Editing a nanobody against a plasmid stabilization protein

The target is a plasmid stabilization protein from unclassified Chloroflexota, possibly a single domain of it: MSGGRYRVELAPAAQRQLRKLPPGVAAGLRGPILALALEPRPPGATKLETSDFWRIRIGDIRVIYAIDDADAIVIVLRVARRSESTYRRVP

The starting nanobody, numbered sequentially along the chain: EVQLVESGGGTVQPGGSLRLSCEVSGTDFDISKLGWDRQAPGKQRELVATINVFDRTKYADSVKGRFAISRDKDKNTVYLEMNNLKPEDTAVYYCDVSAYYPSTGEGFRSWGQGTQVTVSS

Here is the predicted structure of the unmutated complex.
Amino acid sequence: MSGGRYRVELAPAAQRQLRKLPPGVAAGLRGPILALALEPRPPGATKLETSDFWRIRIGDIRVIYAIDDADAIVIVLRVARRSESTYRRVP
Amino acid sequence: EVQLVESGGGTVQPGGSLRLSCEVSGTDFDISKLGWDRQAPGKQRELVATINVFDRTKYADSVKGRFAISRDKDKNTVYLEMNNLKPEDTAVYYCDVSAYYPSTGEGFRSWGQGTQVTVSS
């Protein structure tokens, strides 16, 4: 791990999702996503149960990603607004 | 909904080979962690092989060097190539998927119905 900067890549689905977001929202995600290169497990990151996936939140946007420590790679898999719970209506 | 359809099982002699296939639908195959489990009669289900989103593979010690997991993203299919089969490999083999629901953000794991592999003379 020493010498340790991770390469951050965007999966095709994440690229498409970024393009669908308002430009100001998408621009606000760039910094936090690039910061994963230096700290792939930042404060507030959550490891999702039963999978090797991680989640961070930037406002109401979720970023789902995976970490490969052996090769020092982070792949951003999904970038999406939080869906409404089945217990609530969307206003 | 997630569906997993295994195929390729059968009966072979010791030393023989089989290739199992599992077609996966209803989830984002490219970001799924995929695997194979097996369960012999009277035994607990055990993990056989996994392949993750980075194509890194892991194997149970009992199958290392004999089995190979791979996937084909164009066909949404995960494979298990089984070589030098032994009687102790006799089991029902299950495809499994660990993934993430895009609509809810929740993780999940699911298994298929299984395919029988029998190694006997």
């Amino acid at each position: 791990m020493s010498g340790g900067r991770y390469r951050v890549e965007l999966a095709p689905a994440a690229q498409r999702q970024l393009r669908k977001l308002p430009p100001g929202v998408a621009a606000g995600l760039r910094g936090p996503i690039l910061a994963l290169a230096l700290e792939p497990r930042p404060p507030g990151a959550t490891k999702l149960e039963t999978s090797d996936f991680w989640r961070i939140r930037i406002g109401d946007i979720r970023v789902i990603y995976a970490i490969d420590d052996a090769d020092a790679i982070v792949i951003v898999l999904r970038v999406a607004r939080r869906s409404e719970s089945t217990y609530r209506r969307v206003p | 909904e997630v569906q997993l359809v295994e195929s390729g099982g059968g009966t072979v002699q010791p030393g023989g080979s089989l290739r199992l296939s599992c077609e996966v639908s209803g989830t984002d195959f490219d970001i799924s962690k995929l695997g194979w489990d097996r369960q012999a009669p009277g035994k607990q289900r055990e993990l056989v092989a996994t392949i993750n989103v980075f194509d890194r593979t892991k194997y149970a010690d009992s199958v290392k060097g004999r089995f190979a997991i791979s996937r084909d993203k164009d066909k949404n299919t995960v494979y298990l190539e089984m070589n030098n089969l032994k009687p102790e490999d006799t089991a029902v083999y299950y495809c499994d998927v660990s993934a993430y629901y895009p609509s809810t953000g929740e993780g999940f794991r699911s298994w298929g119905q299984g395919t029988q592999v029998t190694v006997s003379s």

Nothing here is measured; every structure and every effect on binding is a model's prediction.

The binder's Lys33, in CDR1, forms a salt bridge with the target's Asp52. Assume K33A is introduced. Is binding predicted to drop? Yes, it is. The mutant cannot be placed reliably on the target, which suggests that the charge pair helps anchor the complex. Lysine stays.

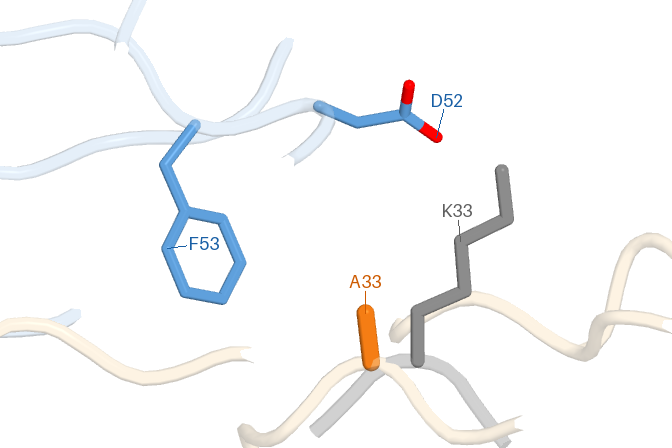
K33A beside the target's Asp52 and Phe53, with the old side chain gray, the new one orange and target residues blue. These views use one predicted model apiece and draw its polar contacts as dashes; the discussion ignores those that don't recur across predictions.

The binder's Ile31 rests against the target's Leu77 and Arg78, while Ser103, in CDR3, has no stable partner. If we keep only edits that improve binding, does I31Y+S103Q qualify? It does: predicted binding rises sharply, making this the best design so far. Tyr31 lies across the target's Ala11, Pro12, Ile75 and Leu77, and Gln103 makes a backbone hydrogen bond to its Ser85, though the binder's Asp28 loses a salt bridge to Arg78. The ring plausibly covers more nonpolar surface, but neither edit can be credited alone.

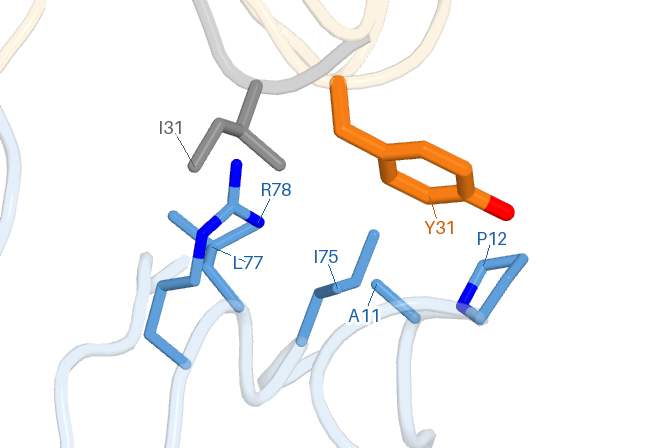
I31Y with the target's Ala11, Pro12, Ile75, Leu77 and Arg78.

The binder's Thr104 has a backbone hydrogen bond to the target's Arg55. If we introduce T104D, does predicted binding go down? No, it goes up, and the edit is carried forward. Asp104 only grazes the target's Arg82, and the binder's Gly105 takes over the bond to Arg55. Negative charge may suit this arginine-rich surface even without a close pairing.

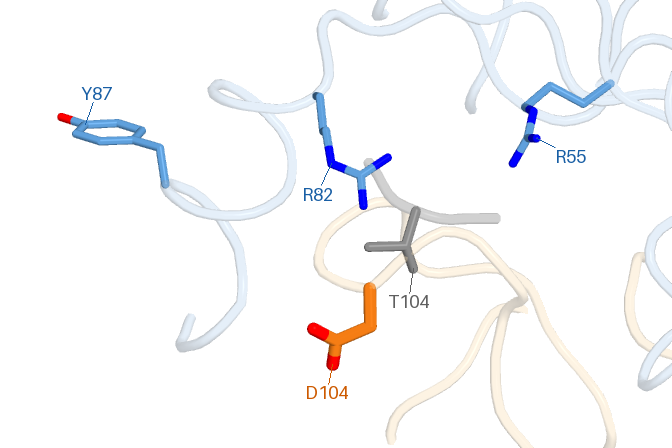
T104D with the target's Arg55, Arg82 and Tyr87.

In CDR2, the binder's Phe54 nestles against the target's Ala66, Ile67, Asp68, Ile73 and Ile75. Suppose we make F54Y. Is binding predicted to fall? Yes, steeply, so phenylalanine remains. No dependable pose emerges, leaving us to infer that this largely nonpolar site has trouble accommodating the added hydroxyl.

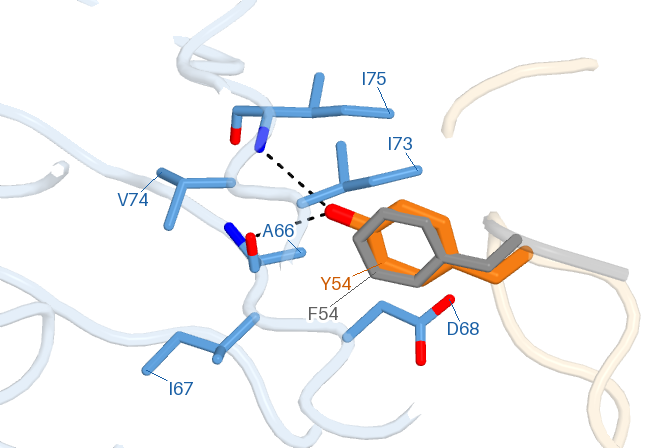
F54Y with the target's Ala66, Ile67, Asp68 and Ile73 to Ile75.

The binder's Asp104 just brushes the target's Arg82. Does D104E earn a place by improving binding? It doesn't; predicted binding is about flat, and we keep aspartate. Glu104 makes only glancing contact with the target's Arg55. Charge probably matters more here than reach.

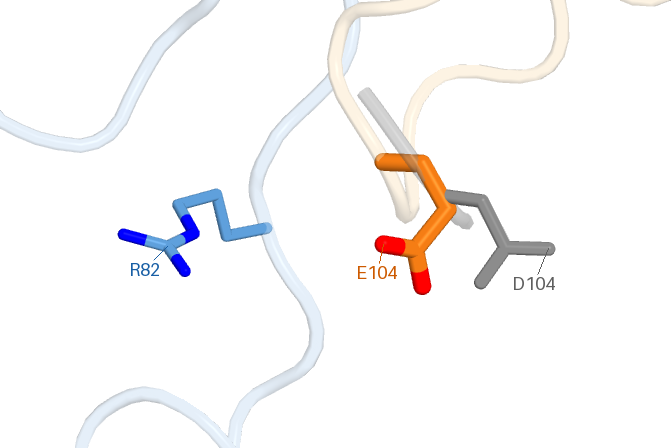
D104E near the target's Arg82.

Return to the binder's Phe54, on the target's patch around Ile73 and Ile75. If we introduce F54I, does predicted binding go down? Yes, by a wide margin, and the edit is discarded. The complex has no trustworthy pose. Being hydrophobic seems insufficient, perhaps because a branched chain cannot fill the space of a flat ring.

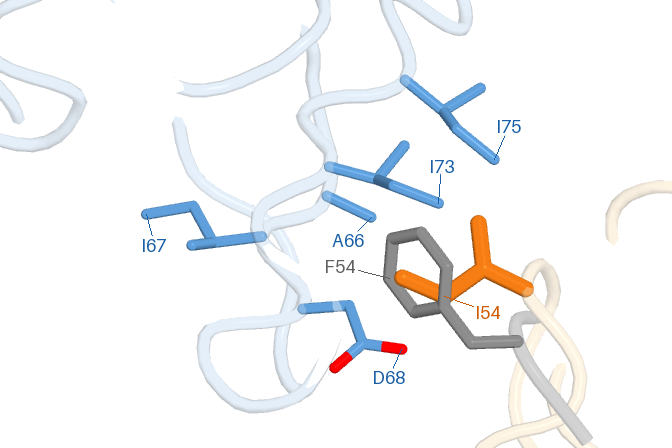
F54I with the target's Ala66, Ile67, Asp68, Ile73 and Ile75.

The binder's Arg56 forms salt bridges with the target's Asp68 and Asp71. Assume it is changed by R56F. Is binding predicted to drop? Yes, heavily, so arginine stays. Phe56 leans on Asp68 but cannot balance either charge. A new salt bridge from the binder's Lys58 to the target's Asp52 apparently fails to compensate.

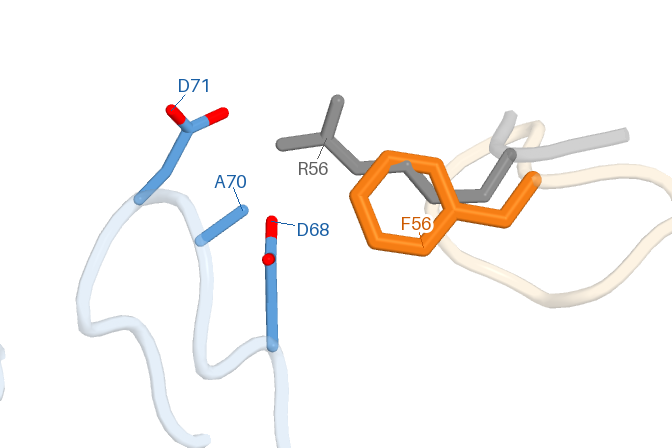
R56F with the target's Asp68, Ala70 and Asp71.

The binder's Asp28 now only skims the target's Ala13 and Arg78. Does D28G qualify as an improvement? It doesn't; predicted binding goes down, and aspartate is retained. Gly28 has no lasting contact, the pose shifts, and the binder's Gly105 loses its bond to the target's Arg55. Such faint contacts hardly explain the loss; glycine may loosen CDR1.

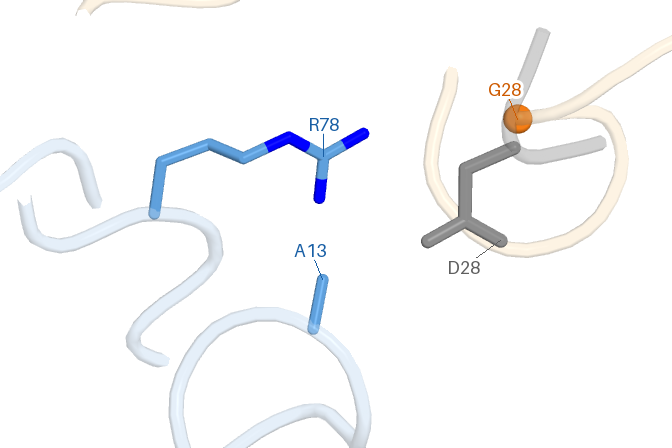
D28G near the target's Ala13 and Arg78.

Consider again the binder's Arg56, paired with the target's Asp68 and Asp71. With R56H, does predicted binding go down? Yes, though less than with phenylalanine, and the edit is dropped. His56 touches and hydrogen-bonds to Asp68, but both salt bridges are gone. A shorter, mostly neutral side chain seems only a partial substitute for a long, positive one.

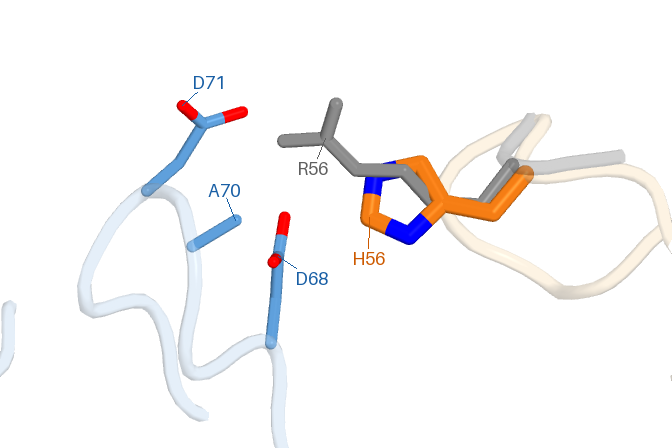
R56H with the target's Asp68, Ala70 and Asp71.

In CDR3, the binder's Tyr100 sits against the target's Leu48 and Ile64. Suppose we introduce Y100W. Is binding predicted to weaken? No, it should stay about level, and tyrosine remains. Trp100 keeps those partners and also reaches the target's Arg62 and Arg78. There appears to be room for a larger ring, but little reward for it.

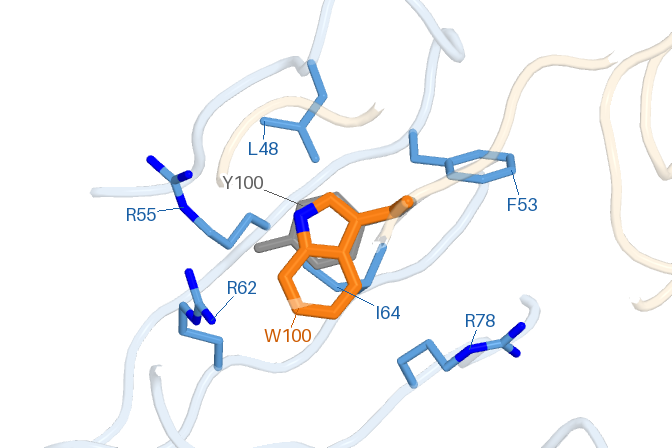
Y100W with the target's Leu48, Phe53, Arg55, Arg62, Ile64 and Arg78.

The binder's Gly105 hydrogen-bonds to the target's Arg55 through its backbone. Does G105D make the cut? It does; predicted binding goes up, and this becomes the best design so far. Asp105 keeps that bond and adds salt bridges to the target's Arg55, Arg57 and Arg62. Placing a carboxylate within this positive cluster is the likely benefit, though the binder's Ala99 and Gln103 also gain contacts with the target's tail.

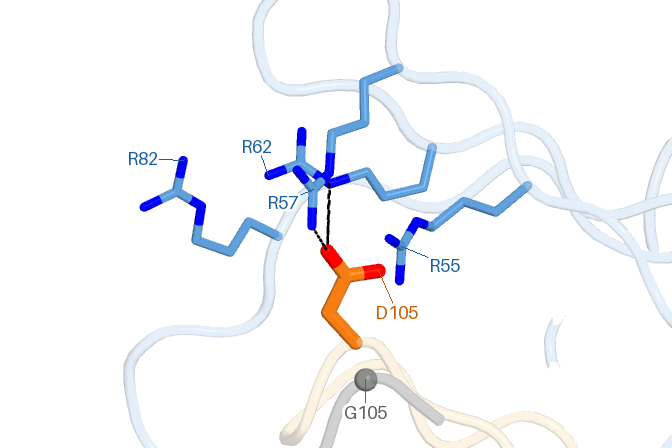
G105D with the target's Arg55, Arg57, Arg62 and Arg82.

The binder's Tyr100 contacts the target's Leu48 and Ile64, and Asp105 engages the arginine cluster. If we introduce Y100F+D105Y, does predicted binding go down? Yes, and neither edit is kept. Phe100 meets the target's Phe53 and Ile64, while Tyr105 lies against its Arg62 and Arg82 without salt bridges. The lost charge is a plausible cause, but the edits are not tested separately.

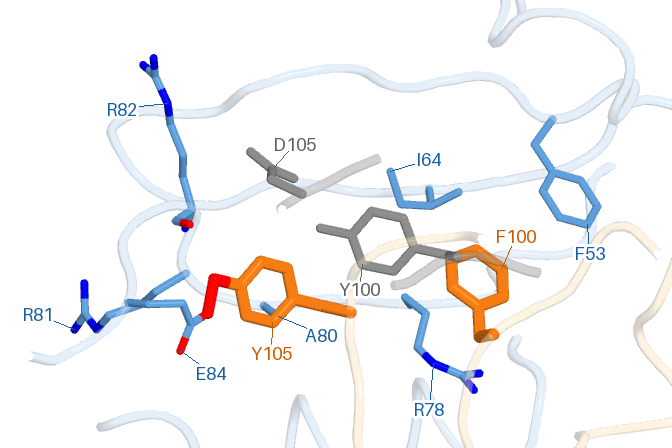
Y100F+D105Y, with the old binder laid onto the new pose, near the target's Phe53, Ile64, Arg78 and Arg82.

The binder's Tyr101 lies along the target's tail at Arg89, Val90 and Pro91. Assume Y101Q is introduced. Is binding predicted to drop? No, it stays roughly level, and the best design so far is unchanged. Gln101 finds no regular partner, while the binder's Glu106 gains a salt bridge to the target's Arg55. Either the tail contact is worth little or the new pairing offsets its loss.

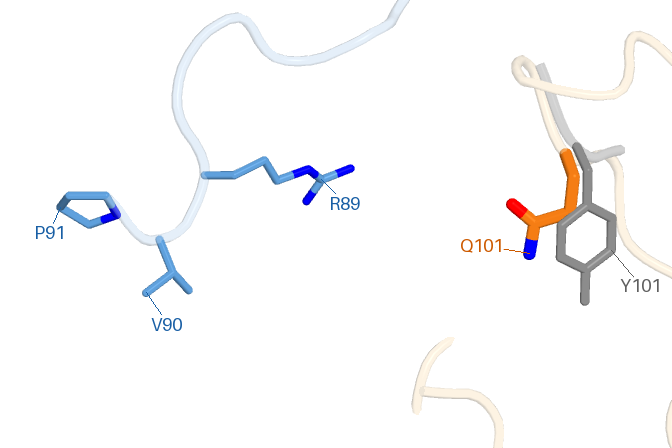
Y101Q with the target's Arg89, Val90 and Pro91.

The binder's Phe54 occupies its usual patch, and Asp104 now forms a salt bridge with the target's Arg89. Does F54L+D104Y qualify as a gain? It doesn't; predicted binding falls sharply, and both edits are set aside. Leu54 holds on to only the target's Asp68 and Ile75, and Tyr104 trades the salt bridge for contact with its Thr86. Poorer filling and lost charge could each contribute.

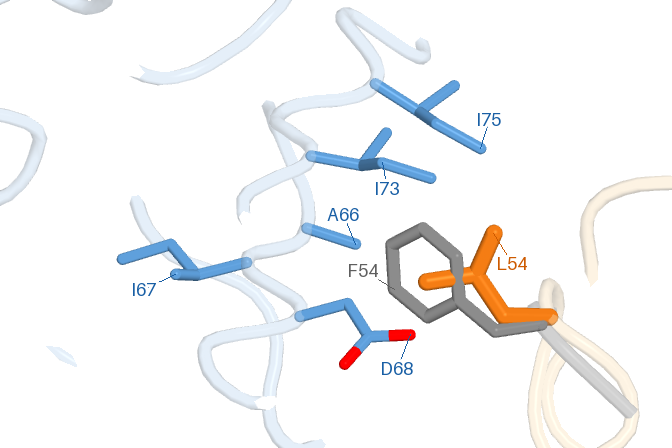
F54L with the target's Ala66, Ile67, Asp68, Ile73 and Ile75.

What about a flexible chain in place of the binder's Phe54, which spans the target's Ala66 to Asp68, Ile73 and Ile75? With F54M, does predicted binding go down? Yes, greatly, so phenylalanine stays. Met54 reaches most of the same residues but misses Ile73. The site seems to need the ring's breadth and rigidity.

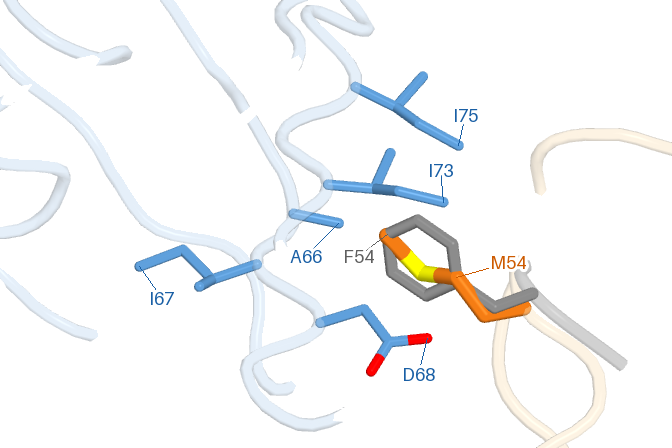
F54M with the target's Ala66, Ile67, Asp68, Ile73 and Ile75.

The binder's Ala99 touches the target's Pro91, and Arg109 grazes its Thr50. Suppose we make A99G+R109T. Is binding predicted to fall? No, it is predicted to rise, giving a new best design so far. Gly99 brushes the target's Ser51 and Phe53, and Thr109 still barely meets Thr50, so their own contacts explain little. Elsewhere some hydrogen bonds disappear, but the binder's Tyr100 gains one to the target's Arg55, and Pro102 settles against its Arg62. The loop may be reseating, or less positive charge may help; we cannot separate the two edits.

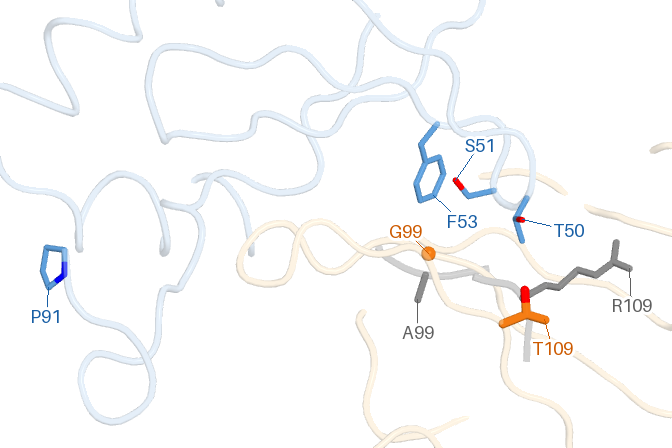
A99G+R109T with the target's Thr50, Ser51, Phe53 and Pro91.

In this new background, the binder's Phe54 retains the same target neighbors. Does F54Y now qualify? It doesn't; predicted binding again drops steeply, and the edit is rejected. This time Tyr54 keeps the ring's contacts and hydrogen-bonds to the backbone of the target's Ala66, Ile73 and Ile75. Those contacts do not explain the loss, but burying a hydroxyl may cost more than its bonds repay.

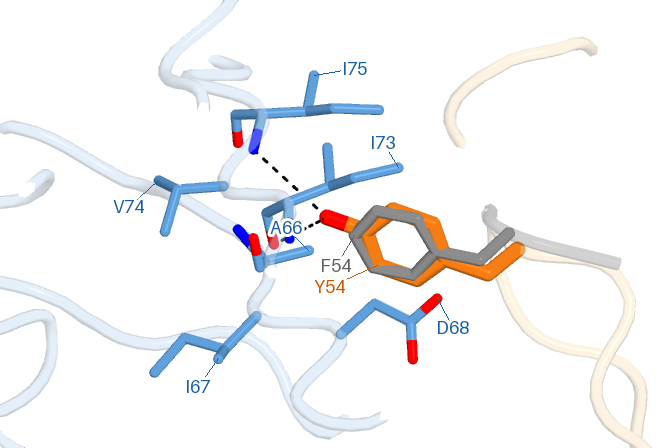
F54Y with the target's Ala66, Ile67, Asp68 and Ile73 to Ile75.

The best design overall carries I31Y+A99G+S103Q+T104D+G105D+R109T. It is predicted to bind far better than the start, with a confidently modelled interface.

Its sequence: EVQLVESGGGTVQPGGSLRLSCEVSGTDFDYSKLGWDRQAPGKQRELVATINVFDRTKYADSVKGRFAISRDKDKNTVYLEMNNLKPEDTAVYYCDVSGYYPQDDEGFTSWGQGTQVTVSS

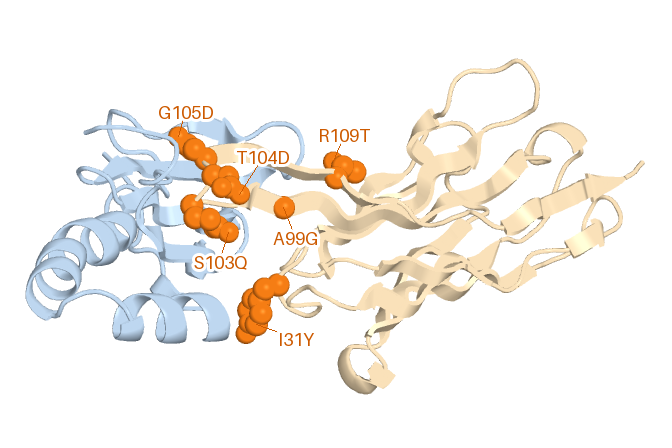
The whole final complex, with the target pale blue, the binder pale orange and side chains that differ from the start as orange spheres.

What does this target want from a binder? The predictions favor phenylalanine at binder position 54, on the patch around the target's Ile73 and Ile75, with positive side chains at its acidic spots: binder Lys33 for Asp52, and binder Arg56 for Asp68 and Asp71. Facing the target's Arg55, Arg57 and Arg62, they favor aspartate at binder position 105, with either acidic residue next door at 104.

Binder position 100 accepts tyrosine or tryptophan against the target's Leu48 and Ile64, while the ring at 101 seems dispensable. The binder's Tyr31 covers nonpolar surface near the target's Pro12 and Leu77, though its predicted gain is shared with Gln103, just as Gly99 and Thr109 are supported only as a pair. The predictions argue against an aliphatic chain or an added hydroxyl at binder position 54, against giving up the charges at 33, 56 or 105, and against glycine at 28.